# Tuning a nanobody against a Rhodomicrobium response regulator

The starting design is a 116-residue nanobody that sits against a helix and neighbouring loops of its target, a response regulator receiver from Rhodomicrobium. All structures here are predicted, and every binding outcome is inferred from them rather than measured.

Target: MVEQRALAGARVLIVEDDALSAHVAQEMLAELGCSVTGVAASVDQALHEINNEKQLDCVMLDVRLGRELSSDIATYLLQQNLPFIICSGYDIKLPGMNIPVVDKPYTVAALAQALSLAMTQKAL

Starting design: QLQLVESGGGLVQAGGSLRLSCTASGSTDNMGWFRQGPGKEREFVAVILGSGGPTYYVDSVKGRFTISRDNAKNTLYLQMNSLKSEDTAVYYCAANGPGEHERTYWGKGTRVTVSS

This is the structural model for those sequences.
Amino acid sequence: MVEQRALAGARVLIVEDDALSAHVAQEMLAELGCSVTGVAASVDQALHEINNEKQLDCVMLDVRLGRELSSDIATYLLQQNLPFIICSGYDIKLPGMNIPVVDKPYTVAALAQALSLAMTQKAL
Amino acid sequence: QLQLVESGGGLVQAGGSLRLSCTASGSTDNMGWFRQGPGKEREFVAVILGSGGPTYYVDSVKGRFTISRDNAKNTLYLQMNSLKSEDTAVYYCAANGPGEHERTYWGKGTRVTVSS
Repeated sequence: MVEQRALAGARVLIVEDDALSAHVAQEMLAELGCSVTGVAASVDQALHEINNEKQLDCVMLDVRLGRELSSDIATYLLQQNLPFIICSGYDIKLPGMNIPVVDKPYTVAALAQALSLAMTQKAL
Repeated sequence: QLQLVESGGGLVQAGGSLRLSCTASGSTDNMGWFRQGPGKEREFVAVILGSGGPTYYVDSVKGRFTISRDNAKNTLYLQMNSLKSEDTAVYYCAANGPGEHERTYWGKGTRVTVSS
């Protein structure tokens, strides 16, 4: 079930360094009525945009950015109490954390459900 | 390594049509078309998700271009109708391999020139 009303107008940052995957995410977010604040292709770019965006509602975080792992970004997002989901081509577990994960390739419906869950449960 | 070979480019008058093809050397997941016009950055044109999933297009080509694929032939198509001079570009095929959603493979491109 798609939670599209909860997502309308949500401001989302995409953290993804693969060109085709990034554009797929942009189109899916547009279909859900979200606003894409940017696309960051590296850890440094992502941290910069997270820190400078005042009204960011959620982050779509790819586990791998080239040869880097995005764990530093995930740690920062948790410290900022900023909702995020993990987009992965791998099985991943973050101990002690309840972060929604979507496996690649994902559908619009799966993405919507993960984003809704992340944003509605952000207080804890 | 996944290899992508585009064909079907050429010279066409405005209002005309062309069909581009891209043959992949093996199985693919997402496939799409990008283009690079004179003096411009490469831009998104269209994508088809998975073996026959949803399609998405840049606004400037909606209603004129149709992306499709023939999985038995490992071939992606772009039907381009009502061509305009601003559609002049080198068109690139792009694909993800199975389980390789972190990597986009690119073809060498096929040139489309739209004359008035």

Numbering is sequential along each chain, with no antibody scheme. The binder's third variable loop, CDR3, meets target residues D18 to S21, where the helix begins. Binder F44, L49 and Y56 lie farther along that helix. Each round makes one swap in the parent, the best binder so far.

## 1. A94->V

Binder A94, at the base of CDR3, grazes target L20. Does A94->V sacrifice binding strength?

No, predicted strength is roughly preserved, and the parent stays. Valine packs against L20, but binder N30 and H101 lose contacts, perhaps cancelling the gain.

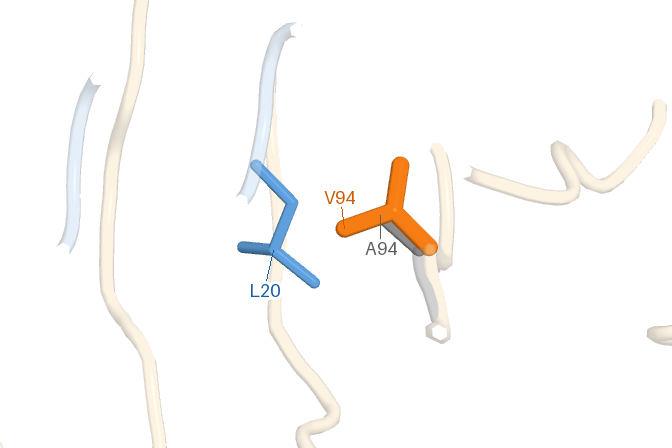
A94->V beside target L20, with the old side chain gray, the new one orange and the target's residues blue. Only one of the repeated predictions is pictured each time, with dashes for its possible hydrogen bonds; the description keeps to bonds found in a majority of the models.

## 2. H101->G

In CDR3, binder H101 rests against target K104 and P105, and its backbone hydrogen-bonds to target S21. Will the target be bound less tightly after H101->G?

No, about equally tightly in the model, so the parent stands. Glycine makes no lasting contact, but binder E100 now reaches target Y90, which may compensate.

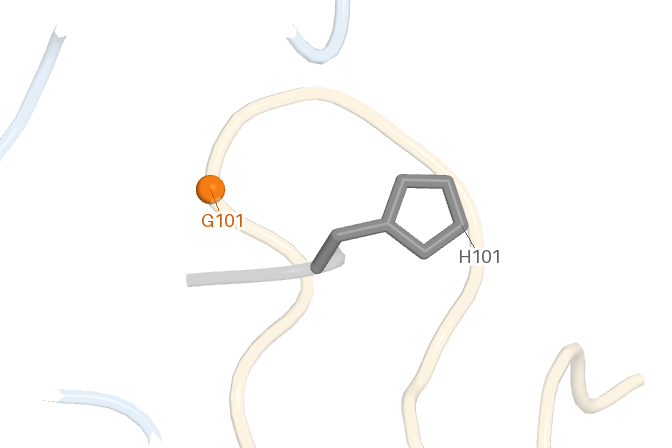
H101->G, with the old binder laid onto the new pose.

## 3. Y56->H

Binder Y56, at the edge of CDR2, lies against target E27 and hydrogen-bonds to target E31. Which way, if any, does binding move with Y56->H?

Downward: predicted binding deteriorates. No reliable pose emerges, possibly because histidine is too short to reach E31 as tyrosine does.

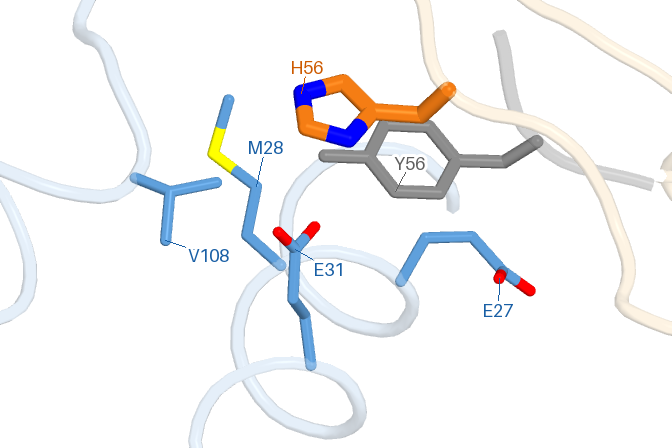
Y56->H with target E27, M28, E31 and V108.

## 4. Y56->V

The parent still has Y56 against target E27 and E31. If we introduce Y56->V, does binding go down?

Yes, predicted binding drops sharply, and the pose is uncertain. Valine offers neither ring nor hydroxyl, so it probably forfeits both contacts.

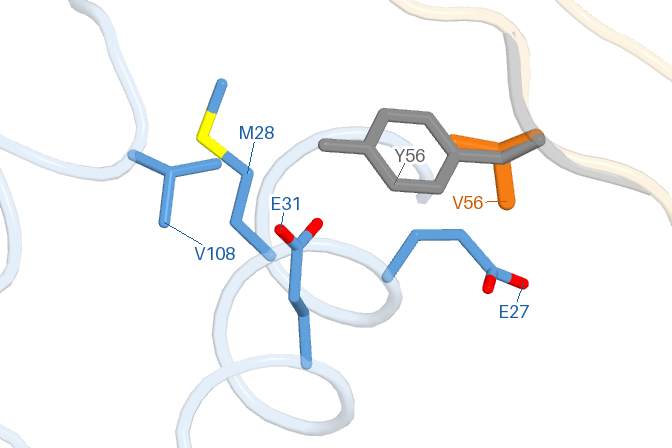
Y56->V laid onto the parent's pose, with target E27, M28, E31 and V108.

## 5. A95->Y

Binder A95, at the base of CDR3, only brushes target L20. Does A95->Y sacrifice binding strength?

No, computed strength is about the same, and the swap is not kept. Tyrosine also just brushes L20, suggesting that its bulk adds little to the interface.

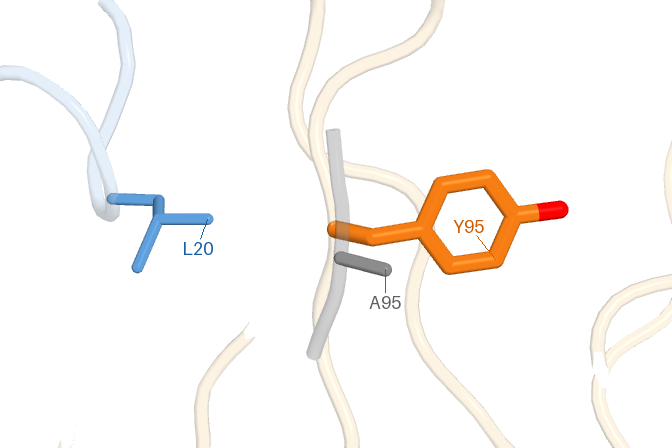
A95->Y beside target L20.

## 6. R103->M

Binder R103, in CDR3, hydrogen-bonds through its backbone to target D18. Will the target be bound less tightly after R103->M?

Yes, far less tightly by prediction, with no dependable pose. Methionine has the same backbone, so that contact does not explain the loss.

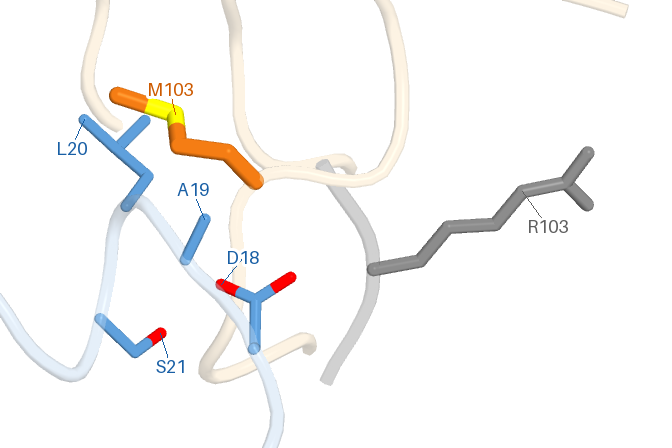
R103->M laid onto the parent's pose, with target D18 to S21.

## 7. H101->I

Binder H101 still touches target S21, K104 and P105. In which direction, if any, does H101->I shift binding?

Downward: modelled binding weakens, and the binder cannot be placed with confidence. Since glycine is tolerated, isoleucine's branched shape may matter more than the loss of histidine.

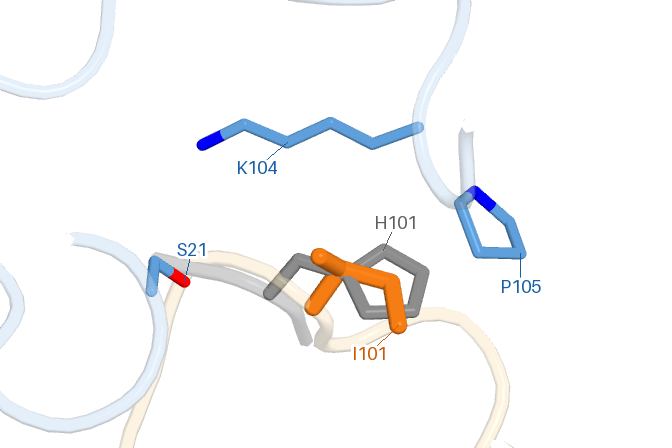
H101->I with target S21, K104 and P105.

## 8. T104->D

Binder T104, late in CDR3, hydrogen-bonds to target D18 and the backbone of target L20, and also packs against L20. If we introduce T104->D, does binding go down?

No, predicted binding goes up, and this variant becomes the parent. Aspartate hydrogen-bonds to the backbone of target A19, L20 and S21, and to the S21 side chain. A helix's first turn has free backbone NH groups that suit a negative charge. That likely outweighs repulsion from nearby target D18.

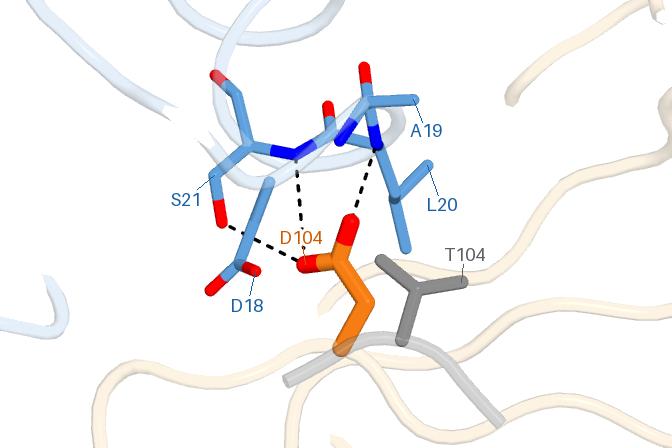
T104->D with target D18 to S21.

## 9. D29->Y

Binder D29, in CDR1, sits against target P105. Does D29->Y sacrifice binding strength?

No, predicted strength improves, and Y29 joins D104 in the parent. Tyrosine touches the same proline, probably giving its ring a better packing surface than a small charged group can.

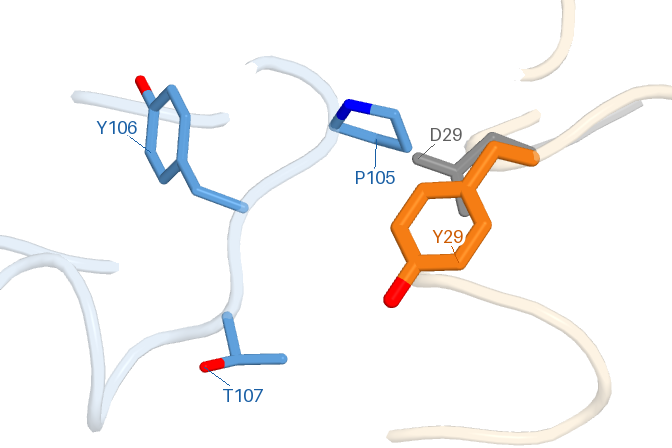
D29->Y with target P105, Y106 and T107.

## 10. Y29->W

Binder Y29 now leans on target P105. Will the target be bound less tightly after Y29->W?

No, about equally tightly by prediction, so tyrosine stays. Tryptophan keeps the proline contact, suggesting that either aromatic side chain serves.

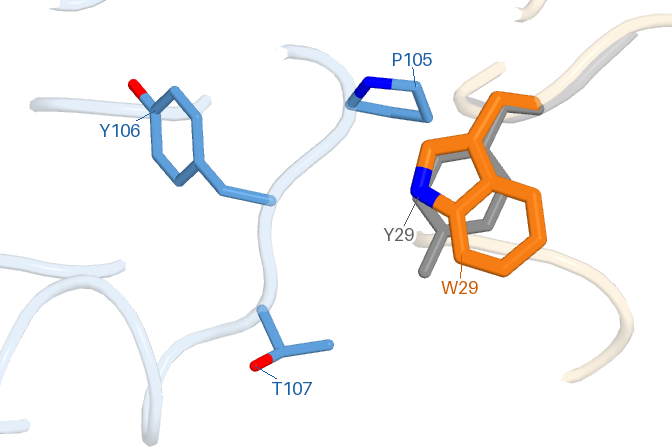
Y29->W with target P105, Y106 and T107.

## 11. Y56->M

Binder Y56 retains its contacts with target E27 and E31. Which way, if any, does binding move with Y56->M?

Steeply downward in the model, with no trustworthy pose. A flexible, nonpolar chain apparently cannot replace the ring and its hydroxyl.

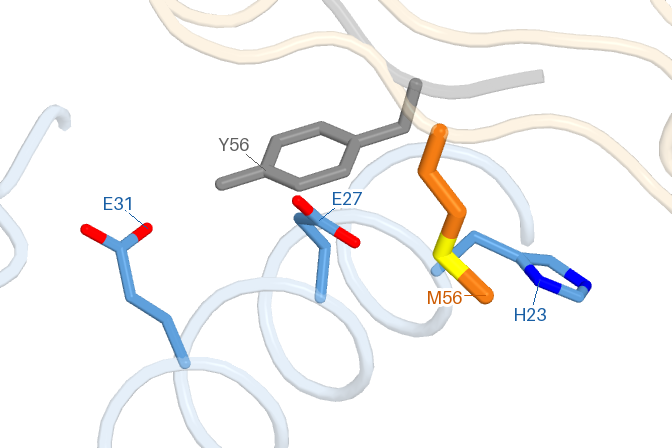
Y56->M with target H23, E27 and E31.

## 12. D104->T

Binder D104 caps the target helix at A19 to S21. If we restore threonine with D104->T, does binding go down?

Yes, predicted binding drops. Threonine bonds to target D18 and L20 but loses A19 and S21, supporting the idea that the fuller cap matters.

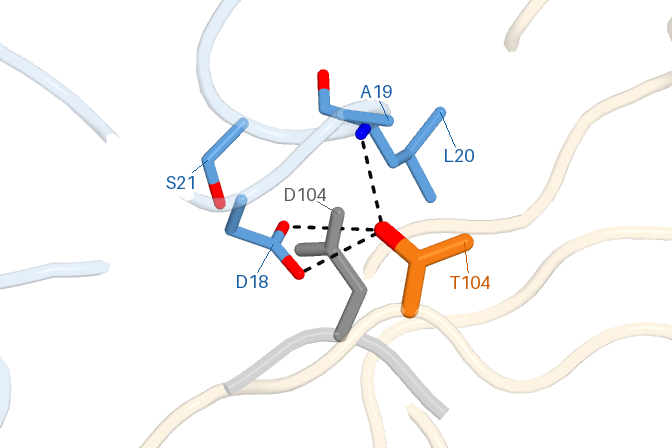
D104->T with target D18 to S21.

## 13. L49->Q

Binder L49, in CDR2, packs against target V24. Does L49->Q sacrifice binding strength?

Yes, computed strength falls. Glutamine leaves V24 and hydrogen-bonds to the backbone of target Y106. That bond seemingly cannot repay the lost hydrophobic packing.

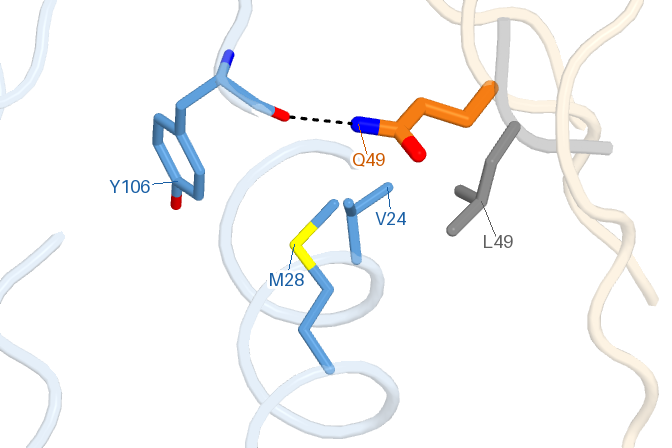
L49->Q with target V24, M28 and Y106.

## 14. D104->A

The side chain of binder D104 hydrogen-bonds to target A19, L20 and S21. Will the target be bound less tightly after D104->A?

Yes, less tightly in the prediction. Alanine keeps the backbone bond to target D18 and the packing against L20, so the missing helix cap is the likely cause.

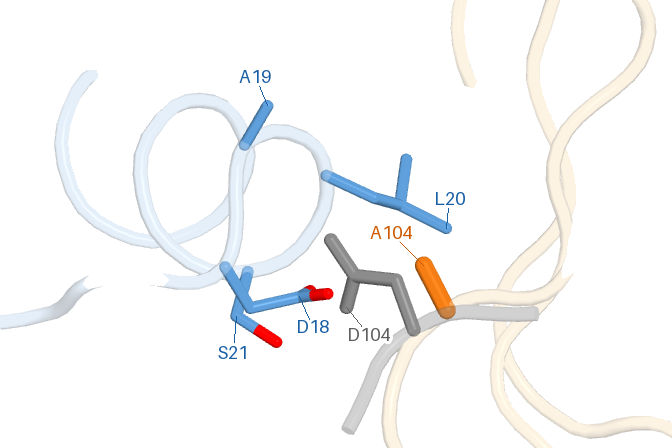
D104->A with target D18 to S21.

## 15. E102->F

Binder E102, in CDR3, makes only glancing contact with target D18. In which direction, if any, does E102->F shift binding?

Upward: predicted binding improves, and F102 enters the parent. The ring packs against target K104 and P105, while binder H101 now hydrogen-bonds to target R64 and rests on R64 and Y90. Both changes may help, as may removing a negative charge near D18.

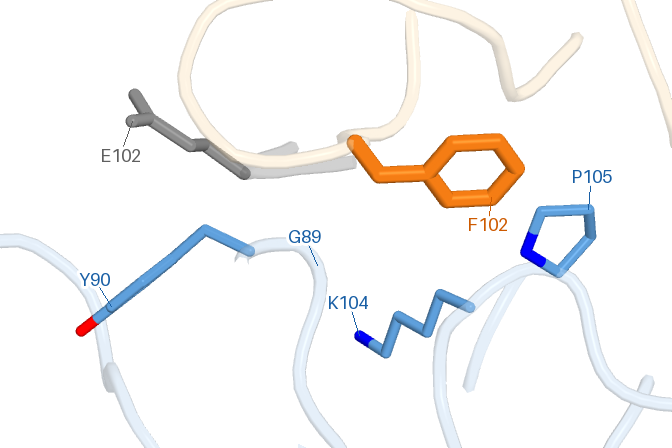
E102->F with target G89, Y90, K104 and P105.

## 16. F102->L

Binder F102 spans target K104 and P105. If we introduce F102->L, does binding go down?

Yes, it drops in the model. Leucine touches K104 but loses P105, suggesting that covering both takes the broader ring.

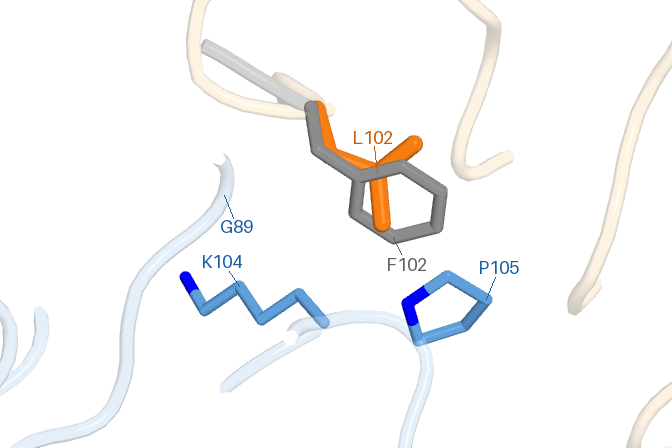
F102->L with target G89, K104 and P105.

## 17. Y29->L

Binder Y29 still rests on target P105. Does Y29->L sacrifice binding strength?

Yes, predicted strength declines. Leucine keeps the proline contact, though perhaps less snugly than a flat ring, and binder H101 loses its hold on target R64.

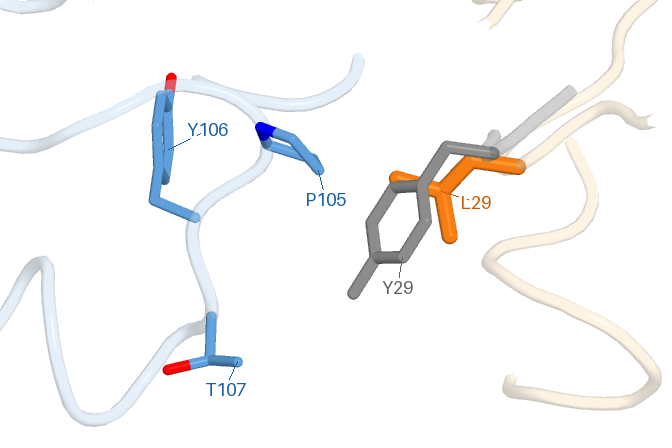
Y29->L with target P105, Y106 and T107.

## What does this target want from a binder?

The best design comes from round 15 and carries T104->D, D29->Y and E102->F. It is predicted to bind far better than the start, with a confidently modelled interface.

Final design: QLQLVESGGGLVQAGGSLRLSCTASGSTYNMGWFRQGPGKEREFVAVILGSGGPTYYVDSVKGRFTISRDNAKNTLYLQMNSLKSEDTAVYYCAANGPGEHFRDYWGKGTRVTVSS

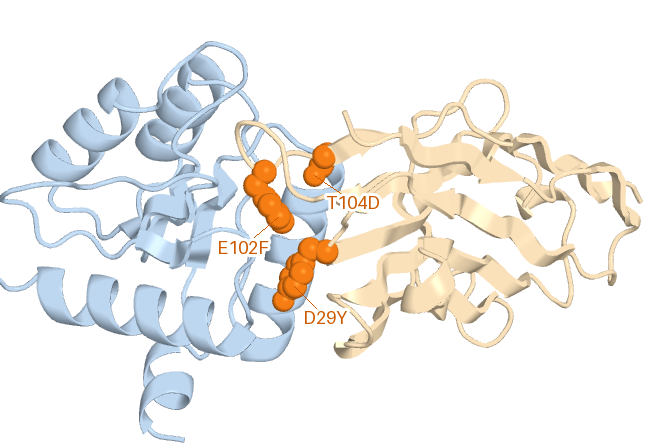
The final complex, with the target pale blue, the binder pale orange and side chains that differ from the start as orange spheres.

Along the target helix, the predictions favor aspartate at binder position 104 to cap the first turn, hydrophobic leucine at 49 against target V24, and tyrosine at 56 to reach target E27 and E31. Around target P105, they favor aromatic rings: tyrosine or tryptophan at binder position 29 and phenylalanine at 102. They also favor keeping binder R103, although its contacts do not show why.

On the binder, the predictions argue against replacing Y56, putting threonine or alanine at 104, making 49 polar, placing isoleucine at 101, or trading either proline-facing ring for leucine. Extra bulk at 94 or 95 brings no clear predicted gain.